User: The target is adenylate kinase from Cytophagales.

Target sequence: MKQILIIYGPPYSGSSHTGLQIADYYKGVSLSVSDLMRKEVREKSKLGSLLSSYIQKGQVIPLSVTEQLLYESFKQHQNEELLVFINFPKNTSEAESIAEIAPLFGYQNINTVSLVINEQMIIERMQQANTHDVEAIWEKLESYYTNISFVINHYEETGILQVIDFSENVNFLVEEISKSTGLKVTP

Starting minibinder: MKIPMSTYNKAMLHIVRIGRIIYRLAKGNASPEEEEELLDKLEKEIEEFAEFLKRVIEELRKQAQ

The predicted pose of the binder on its target:
Amino acid sequence: MKQILIIYGPPYSGSSHTGLQIADYYKGVSLSVSDLMRKEVREKSKLGSLLSSYIQKGQVIPLSVTEQLLYESFKQHQNEELLVFINFPKNTSEAESIAEIAPLFGYQNINTVSLVINEQMIIERMQQANTHDVEAIWEKLESYYTNISFVINHYEETGILQVIDFSENVNFLVEEISKSTGLKVTP
Amino acid sequence: MKIPMSTYNKAMLHIVRIGRIIYRLAKGNASPEEEEELLDKLEKEIEEFAEFLKRVIEELRKQAQ
Repeated sequence: MKQILIIYGPPYSGSSHTGLQIADYYKGVSLSVSDLMRKEVREKSKLGSLLSSYIQKGQVIPLSVTEQLLYESFKQHQNEELLVFINFPKNTSEAESIAEIAPLFGYQNINTVSLVINEQMIIERMQQANTHDVEAIWEKLESYYTNISFVINHYEETGILQVIDFSENVNFLVEEISKSTGLKVTP
Repeated sequence: MKIPMSTYNKAMLHIVRIGRIIYRLAKGNASPEEEEELLDKLEKEIEEFAEFLKRVIEELRKQAQ
């Protein structure tokens, strides 16, 4: 049974690294829309040429382009039992796009996990950073909370959001995700 | 009692915005005009956060009934 796991956590919290470890533990494939964009640009595909135009001009990527990237990503990975997204989708429109596209490739089950972080980790990063890095940390945190609260609300309202305390112990996180979502670890 | 994760994230947004303003003021390299803008933004954020927290408190108290 093909499944999607979506993992959310604020930047500088270790959530991206931990999300990759969780994907590996379940023998799933982690998907990154930004990595897919870079691959399309590198290969000079039709979509890559279009993306280069938006990226070079600093323009916002239209939803239709993101939907094409998602379609290609699902197509490339459709034989995988588990696909893992980290901090994506970033808004309700993208969430709806995943819900519409994923079933076309046999992905019927979507589970979303929000990791509750110990803010001390973010504070420690700020204390160790130089002035320019501290500004970037605040900016990325603000961007995250500005955008993600709406999509988190969407998933809460549809009943597929699980909330799990963050842990550097990946085994603990996998156990909690398995209990909350029914996702199985492959022996 | 339970706060939705979306409510938690909104609280974090207020906290982060306030922290950014205070950090910019603490750096001490803003012009007088920039400092006044930061103070205006800070006052606005404090008022909005207080209103938000009051609503959260009211909701939690209703759940306890």

All structures and binding outcomes here are computed predictions, not measurements.

The first step is R17E/K27A, written R17->E/K27->A, in the binder's first helix. R17 forms a salt bridge with target E142, and K27 rests against target T131. What happens?

Model: The pair is expected to hurt and yields no reliable bound structure, so the parent stays. Glutamate facing E142 probably turns attraction into repulsion, though K27->A may contribute.

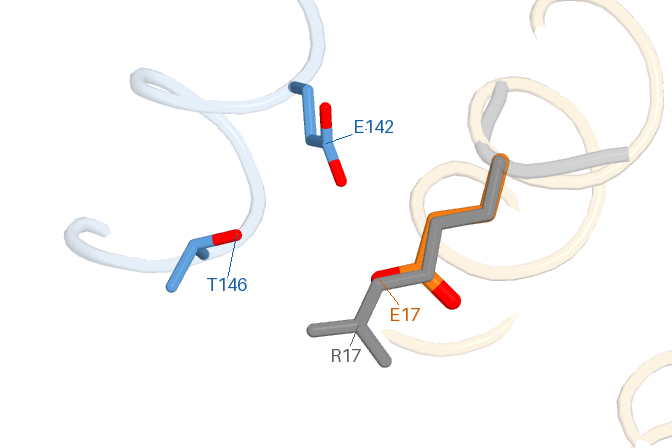
R17->E near target E142 and T146, with the old side chain gray, the new one orange and target residues blue. Only one of the repeated predictions is pictured each time, with dashes for its possible hydrogen bonds; the text goes by what most predictions agree on, which may be fewer bonds.

User: What about L13->M/K27->R? L13 lies against target E142, Y145 and T146, and K27 against T131.

Model: It scores level with the parent and is not kept. M13 retains Y145 and T146, R27 retains T131, and binder R17 adds a hydrogen bond to T146. Similar side chains seem to do similar jobs.

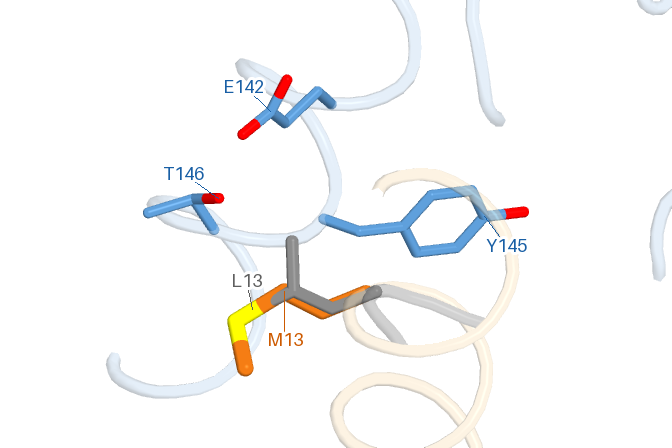
L13->M beside target E142, Y145 and T146.

User: And M5->A/R24->I? M5 contacts target I152, L161 and V163, while R24 grazes E135.

Model: No real change is predicted, so the parent stands. A5 keeps only a backbone hydrogen bond to target E156, and I24 makes no lasting contact. Methionine's packing apparently adds little.

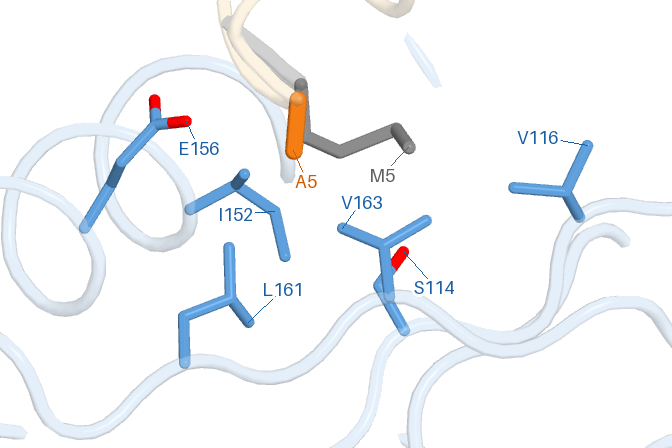
M5->A near target I152, E156, L161 and V163.

User: Next is Y8->R/Y23->W. Y8 hydrogen-bonds to target E119. Y23 hydrogen-bonds to the target's T131 backbone and touches V134 and W138.

Model: This is a predicted gain and becomes the parent. R8 only brushes target V116 and V163, while W23 spreads over T131, V134, E135 and W138. The broader ring may outweigh the lost hydrogen bonds, but neither substitution is tested alone.

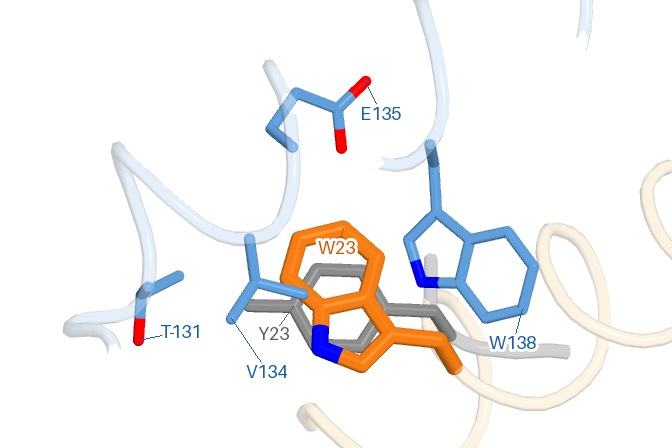
Y23->W against target T131, V134, E135 and W138.

User: How does V16->Y/K27->Q fare? V16 nestles among target W138, L141, E142 and Y145; K27 now just skims T131 and E135.

Model: It scores below the parent and is dropped. No dependable binding geometry emerges. Tyrosine may be too bulky for valine's niche, although Q27 cannot be cleared.

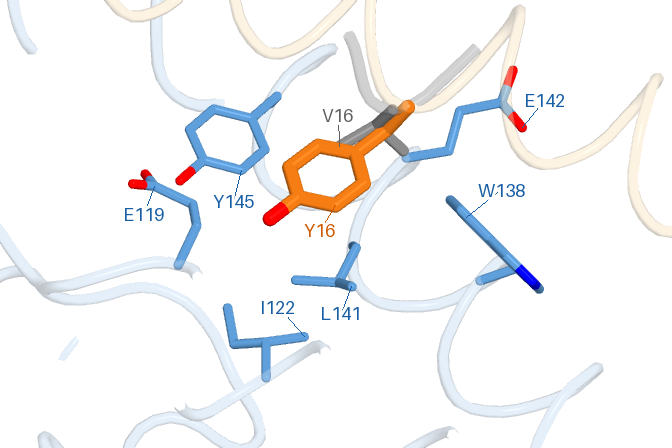
V16->Y among target W138, L141, E142 and Y145.

User: And L13->I alone, where leucine touches target Y145 and T146?

Model: That is expected to hurt, and the parent remains. The binder's placement becomes uncertain, so contacts offer no explanation. Isoleucine branches next to the backbone, which may suit this helical site poorly.

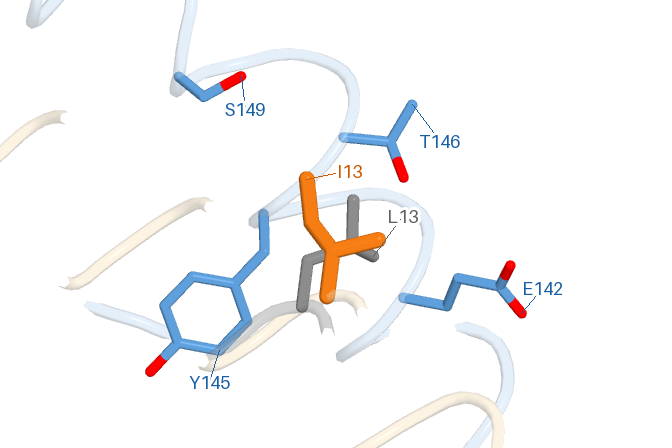
L13->I near target Y145 and T146.

User: What of M5->E? Methionine now touches target S114, V116, I152 and V163.

Model: It scores far above the parent and replaces it. E5 hydrogen-bonds to S114 on a target strand, lies along I152, L161 and V163, and keeps the backbone bond to E156. Glutamate probably supplies a polar anchor that methionine and alanine cannot.

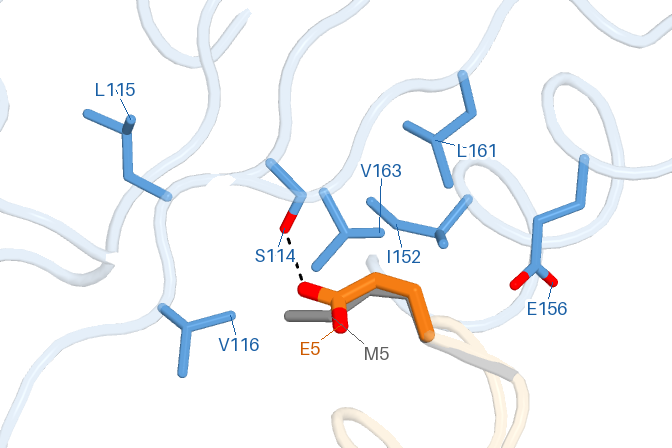
M5->E beside target S114, I152, L161 and V163.

User: Now G19->K/R20->M. G19 is just within reach of target W138. R20 forms salt bridges with target E135 and E142 and touches W138 and E139.

Model: The predicted loss is large, and the pair is discarded. Both new residues contact W138, and M20 also meets E139 and E142, but cannot bond to their carboxylates. Losing arginine's polar bonds is a plausible cause, as is crowding by K19.

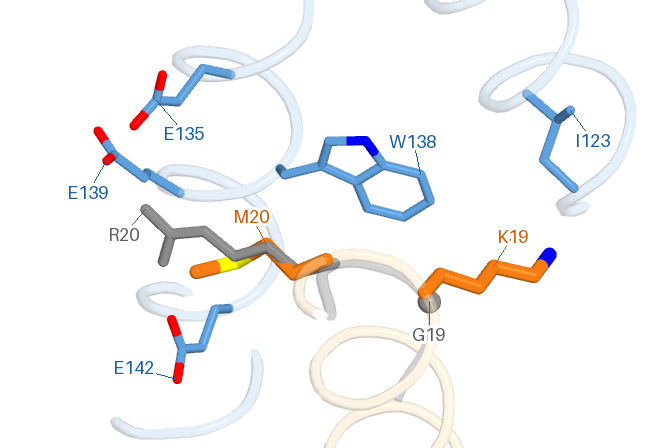
G19->K/R20->M near target E135, W138, E139 and E142.

User: What about L13->A/R20->H? L13 covers target Y145 and T146, and R20 bridges E135 and E142.

Model: This is predicted to bind more weakly and is set aside. A13 reaches only Y145, H20 trades the salt bridges for hydrogen bonds, and binder R17 loses its bridge to E142. Thinner packing and weaker charge pairing may both contribute.

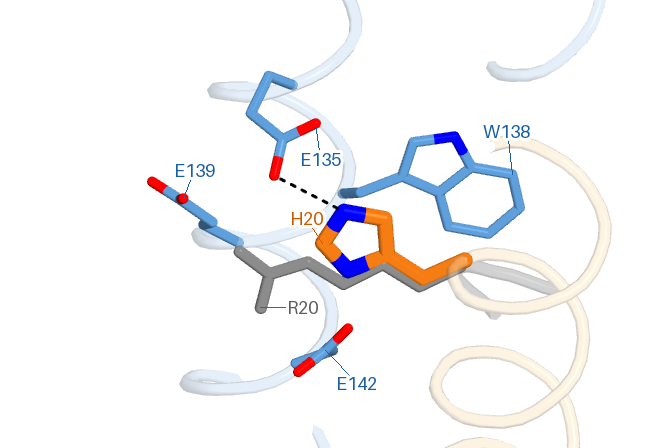
R20->H facing target E135 and E142.

User: And L13->I/V16->E? Both original residues touch target Y145, with V16 also against W138, L141 and E142.

Model: It falls far below the parent, which stays, and no trustworthy complex is predicted. I13 already scores poorly alone, and E16 would likely bury a charge in a mostly nonpolar niche beside acidic E142.

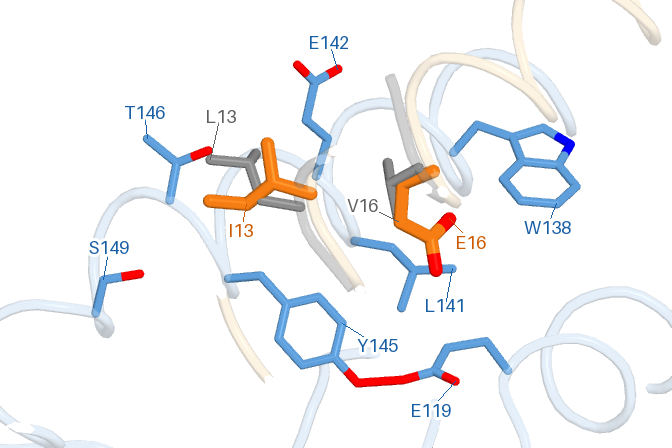
L13->I/V16->E near target W138, L141, E142, Y145 and T146.

User: Next comes P4->K/N9->L. P4, in the loop before the first helix, grazes target E156. N9 touches target I148 and S149.

Model: The pair is predicted to bind more tightly and is carried forward. K4 hydrogen-bonds to target N153 and lies against E156, while L9 contacts Y145, I148, S149 and I152. Leucine seems well matched to that largely nonpolar patch, but the credit cannot be divided.

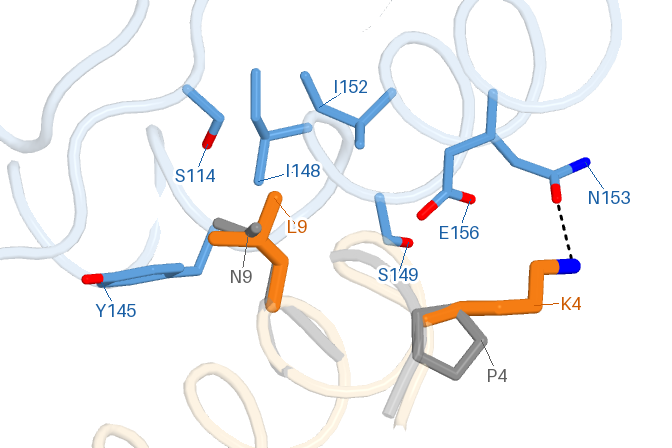
P4->K/N9->L beside target Y145, I148, I152, N153 and E156.

User: What does R20->H do alone, replacing the arginine that bridges target E135 and E142?

Model: The score is essentially unchanged, and the parent keeps arginine. H20 hydrogen-bonds to both glutamates and touches W138, though binder R17 loses its salt bridge. Hydrogen bonds appear sufficient here.

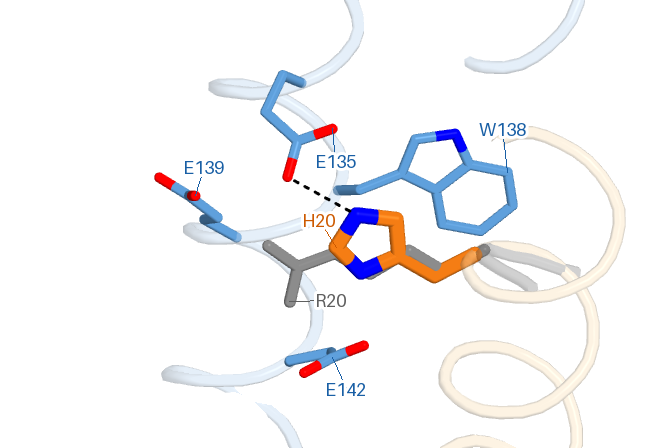
R20->H between target E135 and E142.

User: And L13->A/R20->H on this parent, where L13 still touches target Y145 and T146, and R20 still bridges the glutamates?

Model: This time the prediction is a tie, and the parent stays. The new contacts resemble those seen before, so they do not explain the difference. Perhaps K4 and L9 make the interface more forgiving.

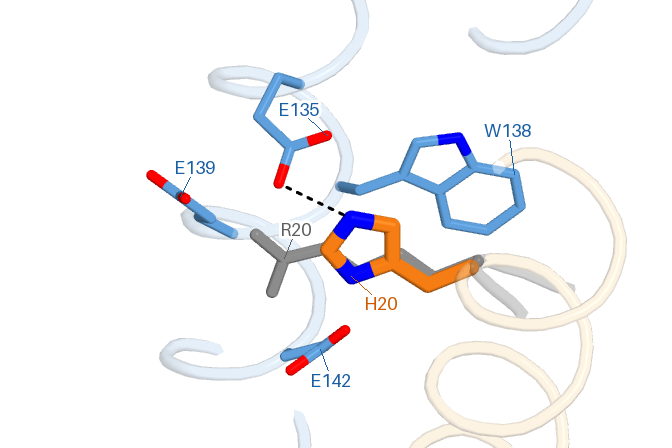
R20->H near target E135, W138 and E142.

User: How about R17->E/R20->S? Both arginines pair with target E142, and R20 also with E135.

Model: It is expected to hurt badly and is not kept. E17 hardly meets E142, while S20 hydrogen-bonds to it and touches W138 but misses E135. The likely problem is removing positive charge and adding negative charge opposite an acidic surface.

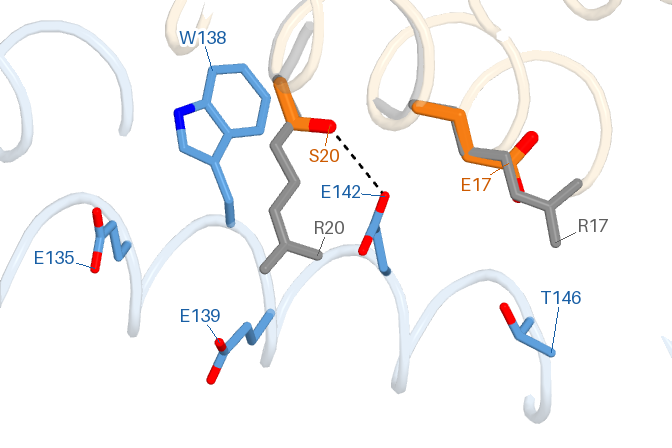
R17->E/R20->S near target E135, E139 and E142.

User: What about V16->A, at the valine held by target W138, L141, E142 and Y145?

Model: This substitution alone brings a large predicted loss, so valine stays. A16 touches only W138. Trimming the side chain probably leaves a gap in the middle of the interface.

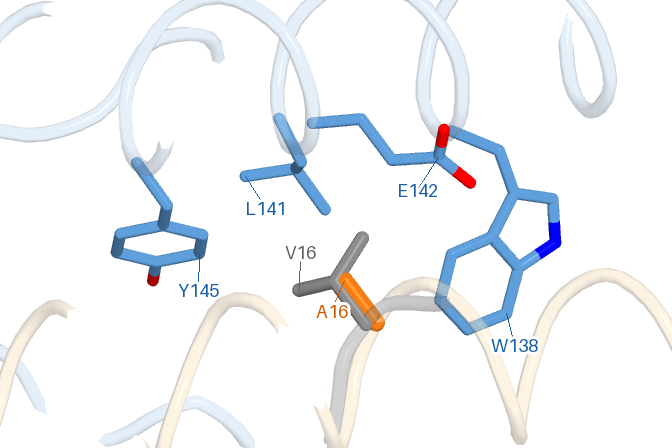
V16->A among target W138, L141, E142 and Y145.

User: And R20->H/K62->R? R20 bridges target E135 and E142, while K62, in the second helix, has no stable target contact.

Model: The pair scores on a par with the parent and is not adopted. H20 again hydrogen-bonds to both glutamates, and R62 stays off the interface, consistent with the result for R20->H alone.

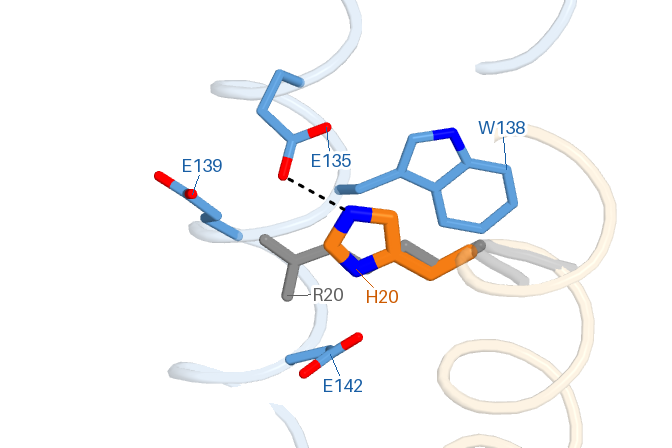
R20->H beside target E135, W138 and E142.

User: Now E5->D/R8->E. E5 hydrogen-bonds to target S114 and lies along I152, L161 and V163; R8 rests on V116.

Model: It is predicted to bind much more weakly, and the parent is retained. D5 loses S114, I152 and L161, E8 sits near target D165, and binder K4 loses its bond to N153. Aspartate is probably too short, and E8 may add repulsion.

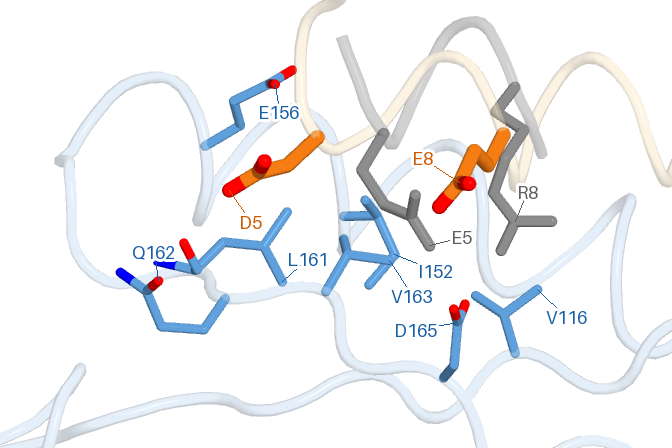
E5->D/R8->E near target V116, I152, L161, V163 and D165.

User: What about V16->A/R20->E, changing the valine between target W138 and Y145 and the arginine bridging E135 and E142?

Model: It scores far below the parent and is dropped. The binder shifts: A16 meets target E119, I122 and W138, E20 meets M126 and W138, and W23 leaves T131 and W138. A16 is costly alone, and the target's glutamates probably repel E20.

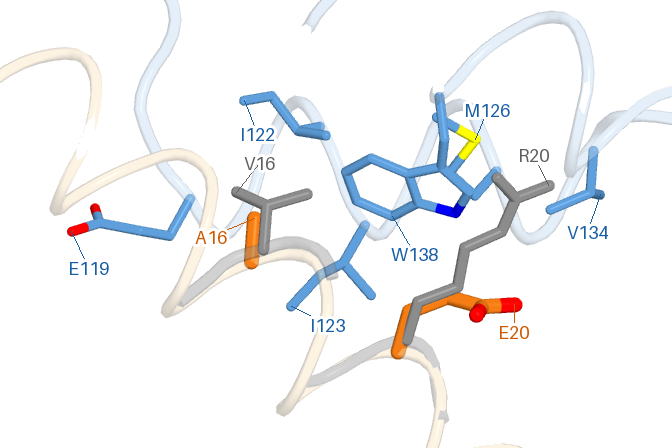
V16->A/R20->E near target E119, I122, M126 and W138, with the old binder overlaid on the new pose.

User: Which design is best overall, and what does this target want?

Model: The best carries P4->K/M5->E/Y8->R/N9->L/Y23->W and scores far above the start, with a confidently modelled interface.

Final sequence: MKIKESTRLKAMLHIVRIGRIIWRLAKGNASPEEEEELLDKLEKEIEEFAEFLKRVIEELRKQAQ

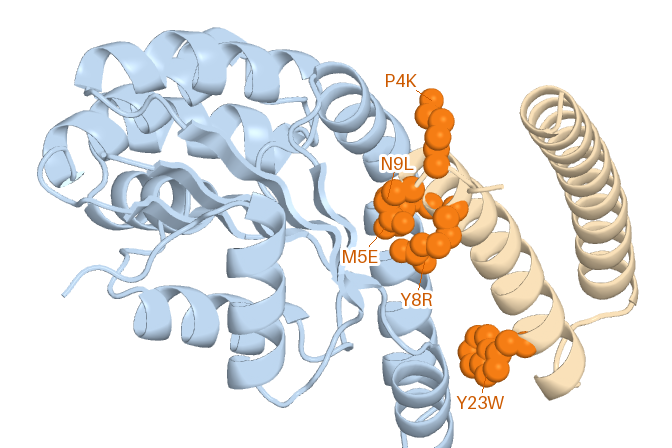
The whole complex, with the target pale blue, the binder pale orange and side chains differing from the start as orange spheres.

The predictions favor a binder whose first helix matches nonpolar patches with packing and acidic ones with polar partners. The clearest preferences are glutamate at binder position 5, long enough to reach target S114, and valine at 16, filling the niche among target W138, L141, E142 and Y145.

They also favor L9 against target Y145, I148 and I152, and W23 against V134 and W138, though these arrive together with K4 and R8, respectively. Binder S6 and M12, never varied, add contacts with target E156 and Y145. Arginines at 17 and 20 complement the target's acidic patch at E135 and E142, with histidine a workable alternative at 20. Leucine suits 13, where methionine or alanine is tolerated in some settings.

The predictions argue against isoleucine at 13 and alanine at 16. On evidence from paired substitutions only, they also disfavor a bulky or charged residue at 16, aspartate at 5, and acidic side chains at 8, 17 or 20.